User: How can an antibody hold a surface where oily side chains sit among both positive and negative charges? That is the problem posed by this site on the bacterial ribosomal protein bS6.
Target sequence: MRNYEIMFIVRPTLGEDEVKKVVKDFSDIITKNGGKVTKEENMGQRELAYEIKDFKSGYYFVFEVEAKDNKAIKEFDRLALINNDIVRHLITKVEE
Starting heavy and light chains: VH: EVQLVESGGGLVQPGGSLRLSCAASGFTFDDYSMSWVRQAPGKGLEWVSVIYLLGATDYADSVKGRFTISRHNSKNTLYLQMNSLRAEDTAVYYCARRARVLYVWGQGTTVTVSS VL: DIVMTQSPSFLSASVGDRVTITCRASQGIPLGRVAWYQQKPGKAPKLLIYALSTRYSGVPSRFSGSGSGTEFTLTISSLQPEDFATYYCQQSFGLFDLTFGQGTKLEIK

This is the structural model for those sequences.
Amino acid sequence: MRNYEIMFIVRPTLGEDEVKKVVKDFSDIITKNGGKVTKEENMGQRELAYEIKDFKSGYYFVFEVEAKDNKAIKEFDRLALINNDIVRHLITKVEE
Amino acid sequence: EVQLVESGGGLVQPGGSLRLSCAASGFTFDDYSMSWVRQAPGKGLEWVSVIYLLGATDYADSVKGRFTISRHNSKNTLYLQMNSLRAEDTAVYYCARRARVLYVWGQGTTVTVSS
Amino acid sequence: DIVMTQSPSFLSASVGDRVTITCRASQGIPLGRVAWYQQKPGKAPKLLIYALSTRYSGVPSRFSGSGSGTEFTLTISSLQPEDFATYYCQQSFGLFDLTFGQGTKLEIK
């Protein structure tokens, strides 16, 4: 089993229900591709280190992900790169 | 045993270029993100760059536009291409296996930028 | 960027002393995303503490980490001769940058 951490930022201009849908959609991307979201953390609205896609802040989320391979994180990465609601994301393999 | 071995350091003139390599062994290289960290003589640690396991990269402001991090997964090798070198780039350069922290470090390679 | 400021910059202590090194962040660090490294002269740094208070494999129990919000500490409960080194804190919350404190040089009297 492989363990990943995904931190991602949702654009700050979305309403609460829209943010929840984005987070749910990306959680579903993980589960549809053989992963399991073992923990979800909402870290709130935070300033970015620098402006990204014309935003200076965003809503930060963390998924902890368990999977047998990297298919789920590759699909997350692909869809996040083309989604206008995702300001930025980072995927890290957890050391264990 | 996990090992990281840097090479490619040396003496170079201001404005010059240099390519550092980091040979990795003892782990599945393409599963991990990698970083470069440098330390100027007598100074503290400064993060330089990261390449994540799926290929995203980022850089410290001090090197952005001049340095390029890359990797060749089948050769288990991390690279740092350094262009337009300045005296303040003089440092020991470490490669490190990156997660949220730097678990494994190489022993470093020395870059000296001097006329 | 999150600025990490260590104090003191230099510390002199005797074998057996309790030593505390403090690191202050320019903004709060959530989820315990603070680490500590030890660097001996001429050597690469090595990880001591991650996730605020978790000792890395092989790190003696005399090393401990604590803190919250903007203030974090590394404590050595009973200083040993081999603990002569420079210590760095590091935030790992920022999305990309790893920001290190400036270092604390610990000298043994």

Model: It has to cover the oily patches while giving each nearby charge a suitable partner. All structures and binding outcomes described here are computational predictions, not laboratory measurements, so real binding remains unknown. Residues are numbered sequentially along each chain. The target offers Met7, Leu90 and Ile91 for packing, with Arg2, Arg46, Arg88, Lys93, Glu5, Glu41 and Glu95 close by.

User: Take heavy-chain D58Y, in CDR-H2, with light-chain R33Y, in CDR-L1. What happens?

Model: The mutant ranks level with the starting design, which stays the working design. Asp58 pairs with target Arg88 through a salt bridge; Tyr58 hydrogen-bonds to it and packs on it. Arg33 has a salt bridge to target Glu5, while Tyr33 hydrogen-bonds to Glu5 and packs on Glu5, Met7 and Met43. Tyrosine's polar and aromatic contacts may roughly make up for the lost charge pairs.

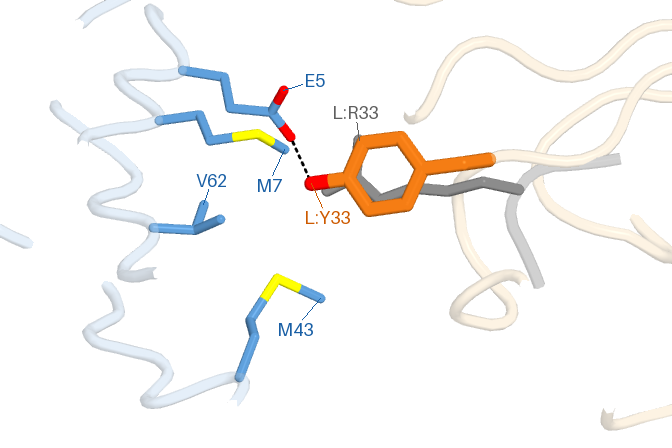
Light-chain R33Y beside target Glu5, Met7, Met43 and Val62, with the old side chain gray, the new one orange and the target's residues blue. In every panel, a dashed line is a polar contact in that particular model; only those that persist from model to model count as bonds in the text.

User: Next come heavy-chain R98N in CDR-H3, light-chain P30I in CDR-L1 and light-chain G94L in CDR-L3.

Model: Predicted affinity rises, and all three edits carry forward into the working design. Gly94 has no steady target contact, whereas Leu94 packs on target Met7 and Tyr60, an oily match that probably helps. Pro30 packs on target Met43 and Arg46, but Ile30 does not keep those contacts. Arg98 has no steady partner, and Asn98 only grazes Thr92 and Lys93. The edits come together, so none can claim the gain.

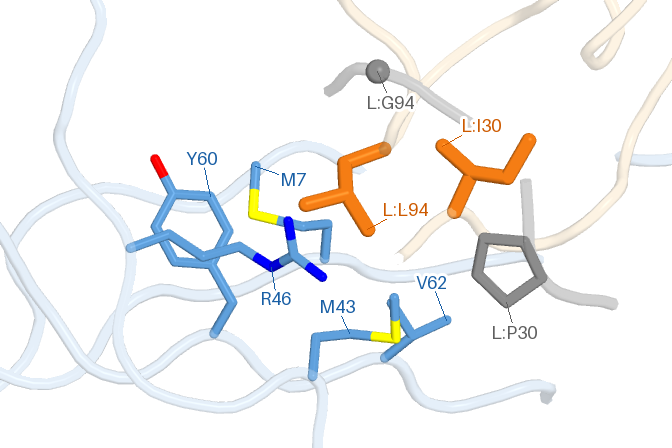
Light-chain G94L and P30I near target Met7, Met43, Arg46, Tyr60 and Val62, with the old binder laid onto the new pose.

User: What about heavy-chain D31G/Y52S/Y103W with light-chain I29L?

Model: The modelled interface deteriorates badly, so the working design stands. In CDR-H1, Asp31 has salt bridges to target Arg2 and Lys93; Gly31 has no side chain to replace them, a likely part of the loss. In CDR-H2, Ser52 still touches target Leu90, but is much smaller than Tyr52. Trp103, in CDR-H3, packs on target Glu95 as Tyr103 does, and Leu29, in CDR-L1, only grazes Arg46.

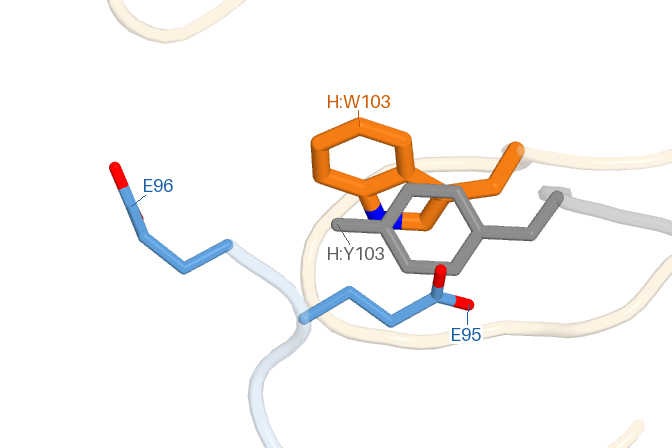
Heavy-chain Y103W beside target Glu95 and Glu96.

User: And heavy-chain L54V/Y103A with light-chain R33W/L95F?

Model: This mutant ranks far lower and is set aside. Light-chain Arg33 has salt bridges to target Glu5 and Glu64, but Trp33 finds no steady contact; losing a positive charge beside two acids probably hurts. Heavy-chain Val54 keeps target Asp77 but loses Ile73 and Lys74. Ala103 nearly loses Glu95. In CDR-L3, Phe95 packs on target Met7 and Thr92, giving up Leu95's contacts with Glu5 and Leu90.

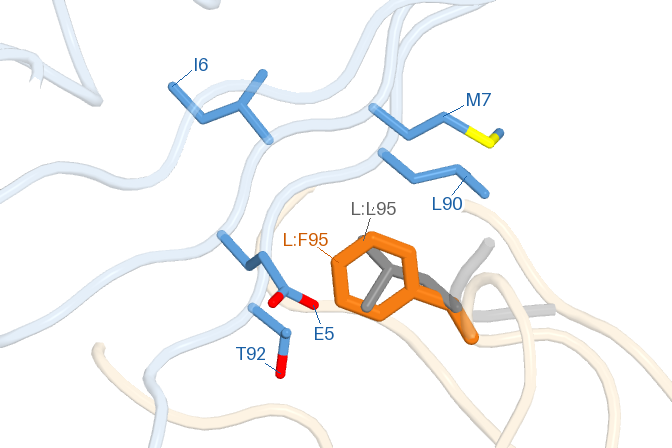
Light-chain L95F near target Glu5, Ile6, Met7, Leu90 and Thr92.

User: Suppose heavy-chain Y52F and Y103G are paired.

Model: The pair is predicted to improve binding, and both edits join the working design. Tyr52 packs on target Leu90; Phe52 packs on Leu90 and Thr92. Removing a hydroxyl may suit this oily spot. Gly103 gives up Tyr103's packing on target Glu95, so that contact seems dispensable here, though the pairing hides each edit's share.

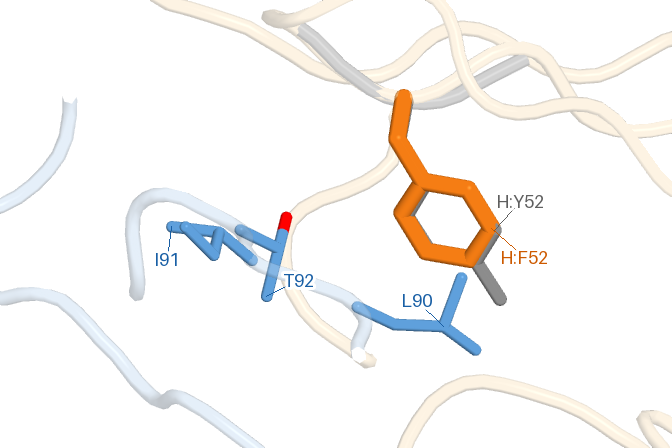
Heavy-chain Y52F beside target Leu90, Ile91 and Thr92.

User: Now heavy-chain F52D/A56V with light-chain F96Y?

Model: Predicted affinity falls sharply, leaving the working design unchanged. Asp52 still touches target Leu90 and hydrogen-bonds to the backbone of Ile91, but loses Phe52's packing on Thr92. An acid is probably a poor substitute for an aromatic ring against Leu90. Val56, also in CDR-H2, gains packing on Leu90. In CDR-L3, Tyr96 keeps target Met7 and Leu90 and exchanges Tyr60 for Ile9.

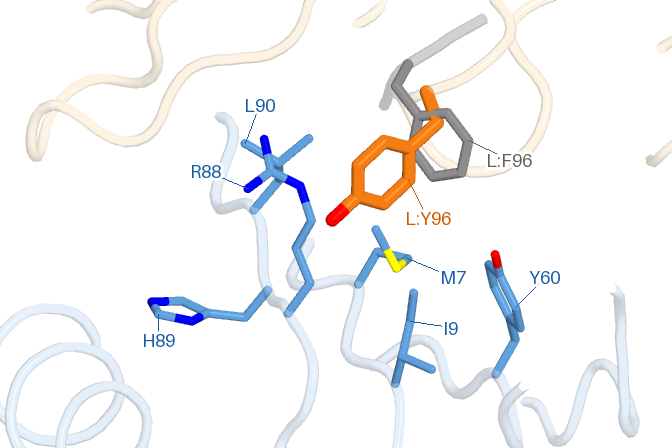
Light-chain F96Y near target Met7, Ile9, Tyr60, Arg88, His89 and Leu90.

User: What do heavy-chain F52I/D58L and light-chain I30A/L94D do together?

Model: They are predicted to impair binding severely, so none is kept. Leu58 packs on target Leu90 but cannot replace Asp58's salt bridge with Arg88. Asp94 only grazes target Met7 and Tyr60, where Leu94 packs; a charged side chain is likely a poor fit there. Ile52 packs on Leu90 and Ile91 but loses Thr92, and Ala30 loses the contact that Ile30 now makes with Met43 in the working design.

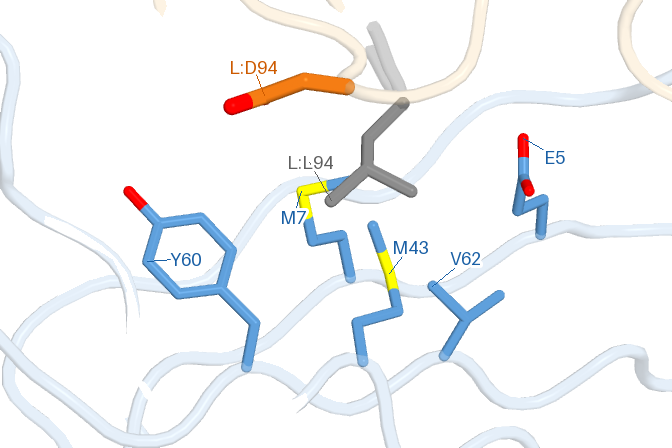
Light-chain L94D near target Glu5, Met7, Met43, Tyr60 and Val62.

User: Consider heavy-chain D31Q/T57Y with light-chain Y50R.

Model: There is essentially no change in rank, and the working design stays as it is. Gln31 swaps Asp31's salt bridges with target Arg2 and Lys93 for a hydrogen bond to Lys93. Residue 57, in CDR-H2, hydrogen-bonds to target Arg88 through its backbone, which may be why Tyr57 keeps that contact. Tyr50, a framework residue, only grazes target Glu96, and Arg50 finds no steady contact.

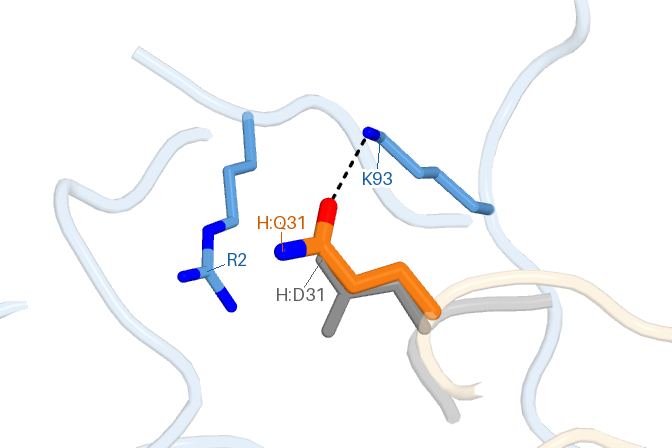
Heavy-chain D31Q beside target Arg2 and Lys93.

User: How does heavy-chain D31K/R97L with light-chain F93V/L94Y fare?

Model: The modelled interface deteriorates greatly and the pose shifts; the working design is retained. All four new side chains lack steady target contacts. Lys31 brings positive charge towards target Arg2 and Lys93, probably causing repulsion. Leu97, in CDR-H3, cannot form Arg97's salt bridge with target Glu95. Val93 loses Phe93's packing on Arg46, and Tyr94 loses Leu94's on Met7 and Tyr60.

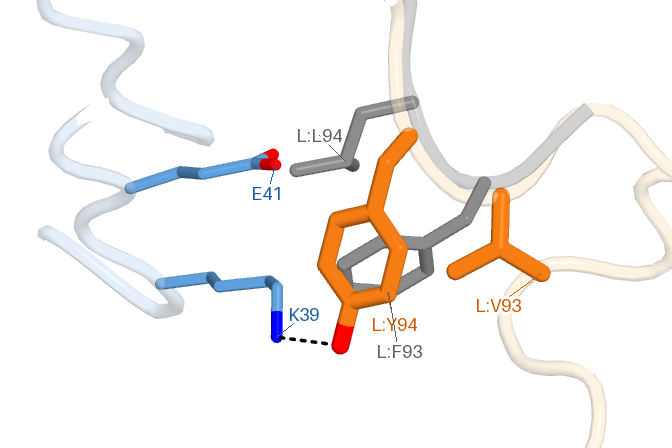
Light-chain L94Y and F93V near target Lys39 and Glu41, with the old binder laid onto the new pose.

User: Try heavy-chain L53F/L54A with light-chain L31D/L94M.

Model: This mutant ranks far below the working design, which remains in place. Asp31, on the light chain, sits near target Glu41, so like charges probably repel where Leu31 packs on Glu41 and Met43. Ala54 barely reaches target Asp77, losing Leu54's packing there and on Ile73 and Lys74. Phe53 gains Tyr4 and Ile73 but loses Thr92; Met94 keeps Tyr60 but loses Met7.

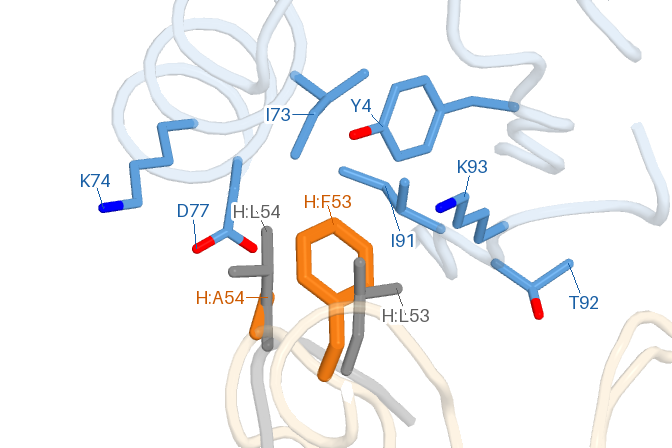
Heavy-chain L53F and L54A near target Tyr4, Ile73, Lys74, Asp77, Ile91, Thr92 and Lys93.

User: What if heavy-chain L53F appears with light-chain L95D instead?

Model: Predicted affinity drops a long way, and neither edit is kept. Phe53 holds Leu53's contacts with target Ile91 and Thr92 and adds Tyr4 and Ile73. Leu95, however, packs on Glu5, Met7, Leu90, Ile91 and Thr92, while Asp95 only grazes Leu90. Placing a negative charge in this largely oily spot is the likelier problem, though Phe53 is not cleared.

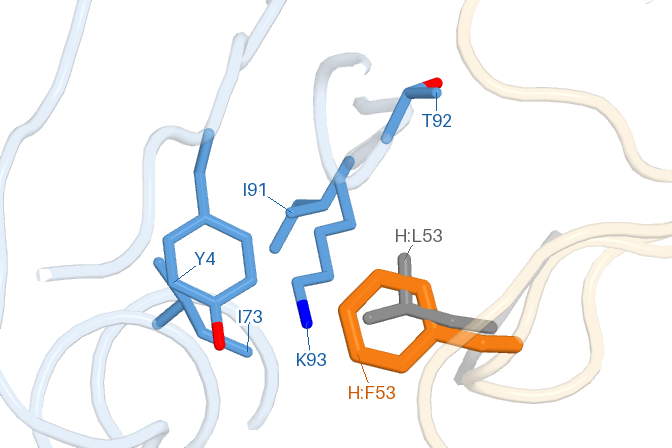
Heavy-chain L53F near target Tyr4, Ile73, Ile91, Thr92 and Lys93.

User: And heavy-chain F52R with light-chain R33H/F93L?

Model: The trio is predicted to impair binding strongly, so the working design holds. Arg52 still packs on target Leu90 but loses Thr92. His33 keeps a hydrogen bond to target Glu5, but not Arg33's salt bridges to Glu5 and Glu64. Leu93 loses Phe93's packing on Arg46; without an aromatic ring, it probably suits that arginine less well.

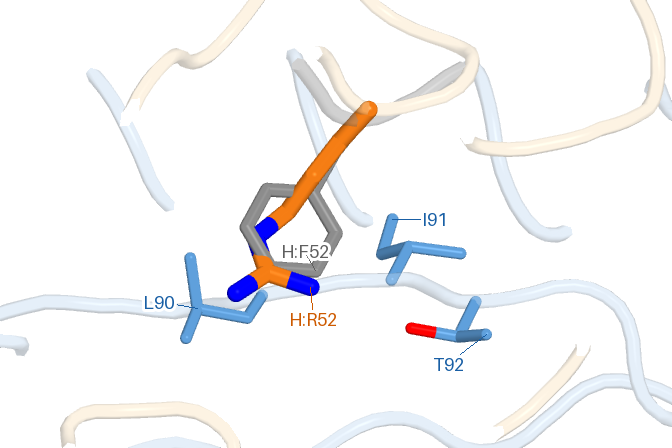
Heavy-chain F52R beside target Leu90, Ile91 and Thr92.

User: Heavy-chain Y32F and F52L come next. Where does that mutant land?

Model: It ranks much lower than the working design, which is unchanged. Phe32, in CDR-H1, packs on target Lys93 just as Tyr32 does. Leu52 keeps Leu90 but loses Phe52's contact with Thr92, perhaps because it lacks the ring. Some light-chain packing by Leu31 and Leu95 also disappears, but these contacts do not fully explain so large a fall.

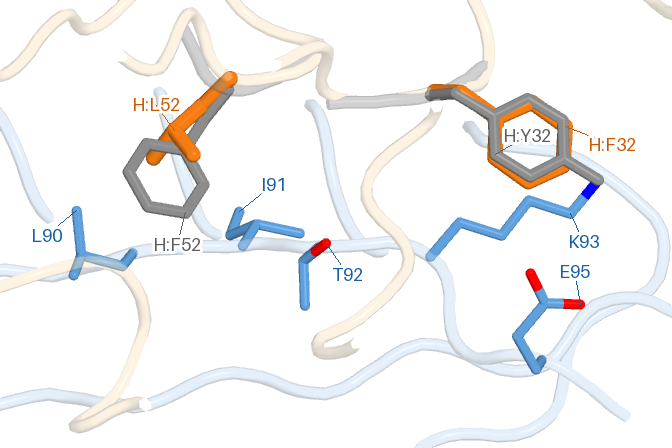
Heavy-chain F52L and Y32F near target Leu90, Ile91, Thr92, Lys93 and Glu95.

User: Next, heavy-chain D31Y/A99N with light-chain L95M.

Model: The modelled interface becomes much worse, and all three edits are dropped. Tyr31 hydrogen-bonds to target Arg2 and packs on Arg2 and Lys93, but lacks Asp31's negative charge. Asn99, in CDR-H3, gains a hydrogen bond to Glu95 while losing Val94. Met95 keeps most of Leu95's packing, losing only Ile91. The contacts leave most of this result unexplained.

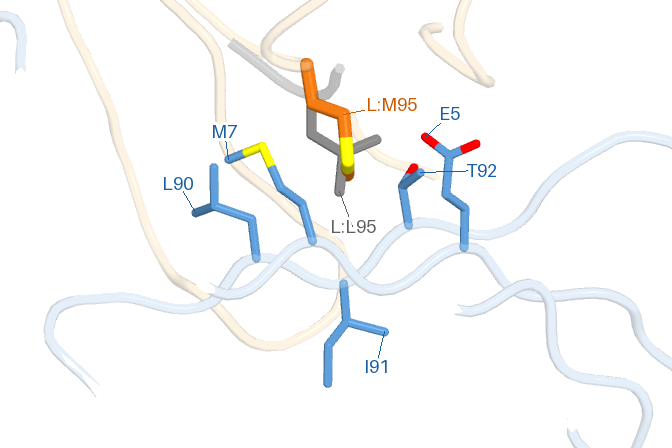
Light-chain L95M near target Glu5, Met7, Leu90, Ile91 and Thr92.

User: What about heavy-chain D58N/L102F with light-chain I30P/F93Y?

Model: This mutant ranks higher, and its four edits enter the working design. Tyr93 packs on target Met43 and Arg46 and hydrogen-bonds to Arg46, combining an aromatic ring with a polar group, which probably suits this spot. Asn58 replaces Asp58's salt bridge to Arg88 with a hydrogen bond. Pro30 loses Ile30's contact with Met43, and residue 102, in CDR-H3, has no steady contact before or after. The separate contributions remain unknown.

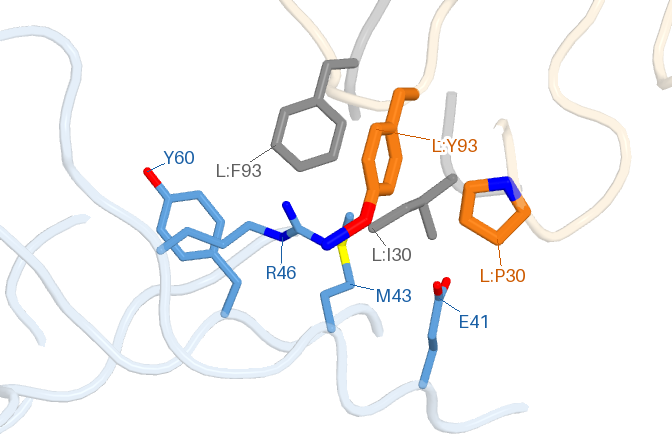
Light-chain F93Y and I30P near target Glu41, Met43, Arg46 and Tyr60.

User: And heavy-chain S33A/V101A with light-chain F96Q?

Model: Predicted affinity falls, though less drastically than in the worst mutants, and the working design stays. Ala33, in CDR-H1, cannot make Ser33's hydrogen bond to target Thr92. Gln96 trades Phe96's packing on Leu90 for Ala49, probably a weaker match for the oily patch. Ala101, in CDR-H3, loses only a grazing contact with Glu95.

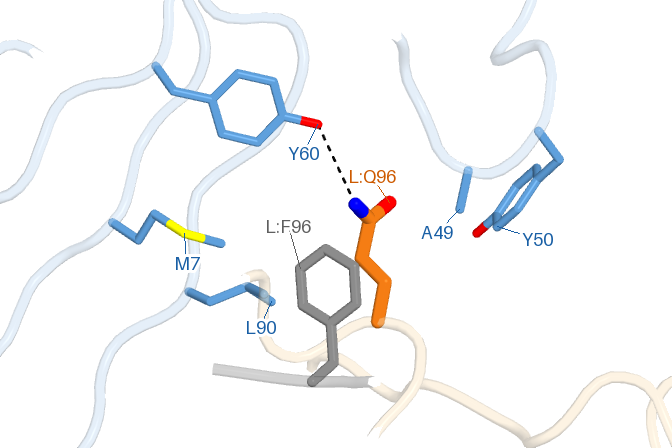
Light-chain F96Q near target Met7, Ala49, Tyr50, Tyr60 and Leu90.

User: Which design finishes best?

Model: It is the working design that includes D58N/L102F/I30P/F93Y, along with the earlier gains R98N/P30I/G94L and Y52F/Y103G; at light-chain position 30, proline is restored. It ranks far above the start by prediction.
Final heavy and light chains: VH: EVQLVESGGGLVQPGGSLRLSCAASGFTFDDYSMSWVRQAPGKGLEWVSVIFLLGATNYADSVKGRFTISRHNSKNTLYLQMNSLRAEDTAVYYCARNARVFGVWGQGTTVTVSS VL: DIVMTQSPSFLSASVGDRVTITCRASQGIPLGRVAWYQQKPGKAPKLLIYALSTRYSGVPSRFSGSGSGTEFTLTISSLQPEDFATYYCQQSYLLFDLTFGQGTKLEIK

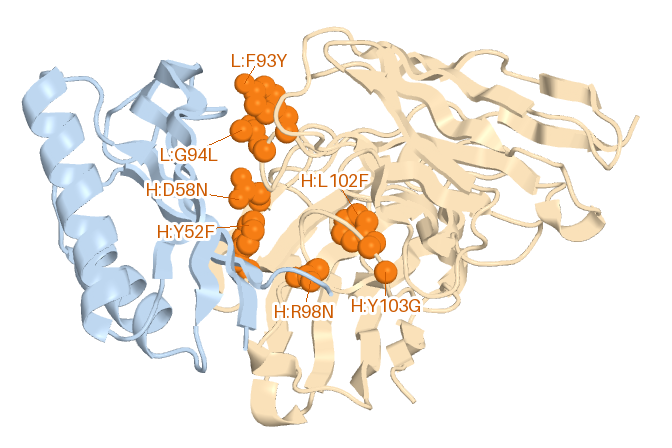
The whole final complex, with the target pale blue, the binder pale orange and the side chains that differ from the start shown as orange spheres.

User: So what does this target want from a binder?

Model: The predictions favor an oily centre ringed by matched charges. On the heavy chain, position 52 favors phenylalanine against target Leu90 and Thr92; serine, aspartate, arginine, isoleucine and leucine all appear in much weaker mutants. Leucines 53 and 54 are the safer choices beside it. On the light chain, leucine is favored at 94 and 95, and phenylalanine at 96, with acids best avoided at 94 and 95.

Around that centre, heavy-chain Arg97 suits target Glu95, and light-chain Arg33 suits Glu5 and Glu41, although tyrosine at 33 is tolerated in one pairing. Heavy-chain position 58 favors a polar partner for Arg88, not leucine. Heavy-chain position 31 favors aspartate near Arg2 and Lys93; glutamine can pass, but lysine looks risky. Light-chain Tyr93 suits Arg46, while light-chain Leu31 should probably not become an acid beside Glu41.

Because every mutant combines edits, these are preferences to test individually, not proven rules.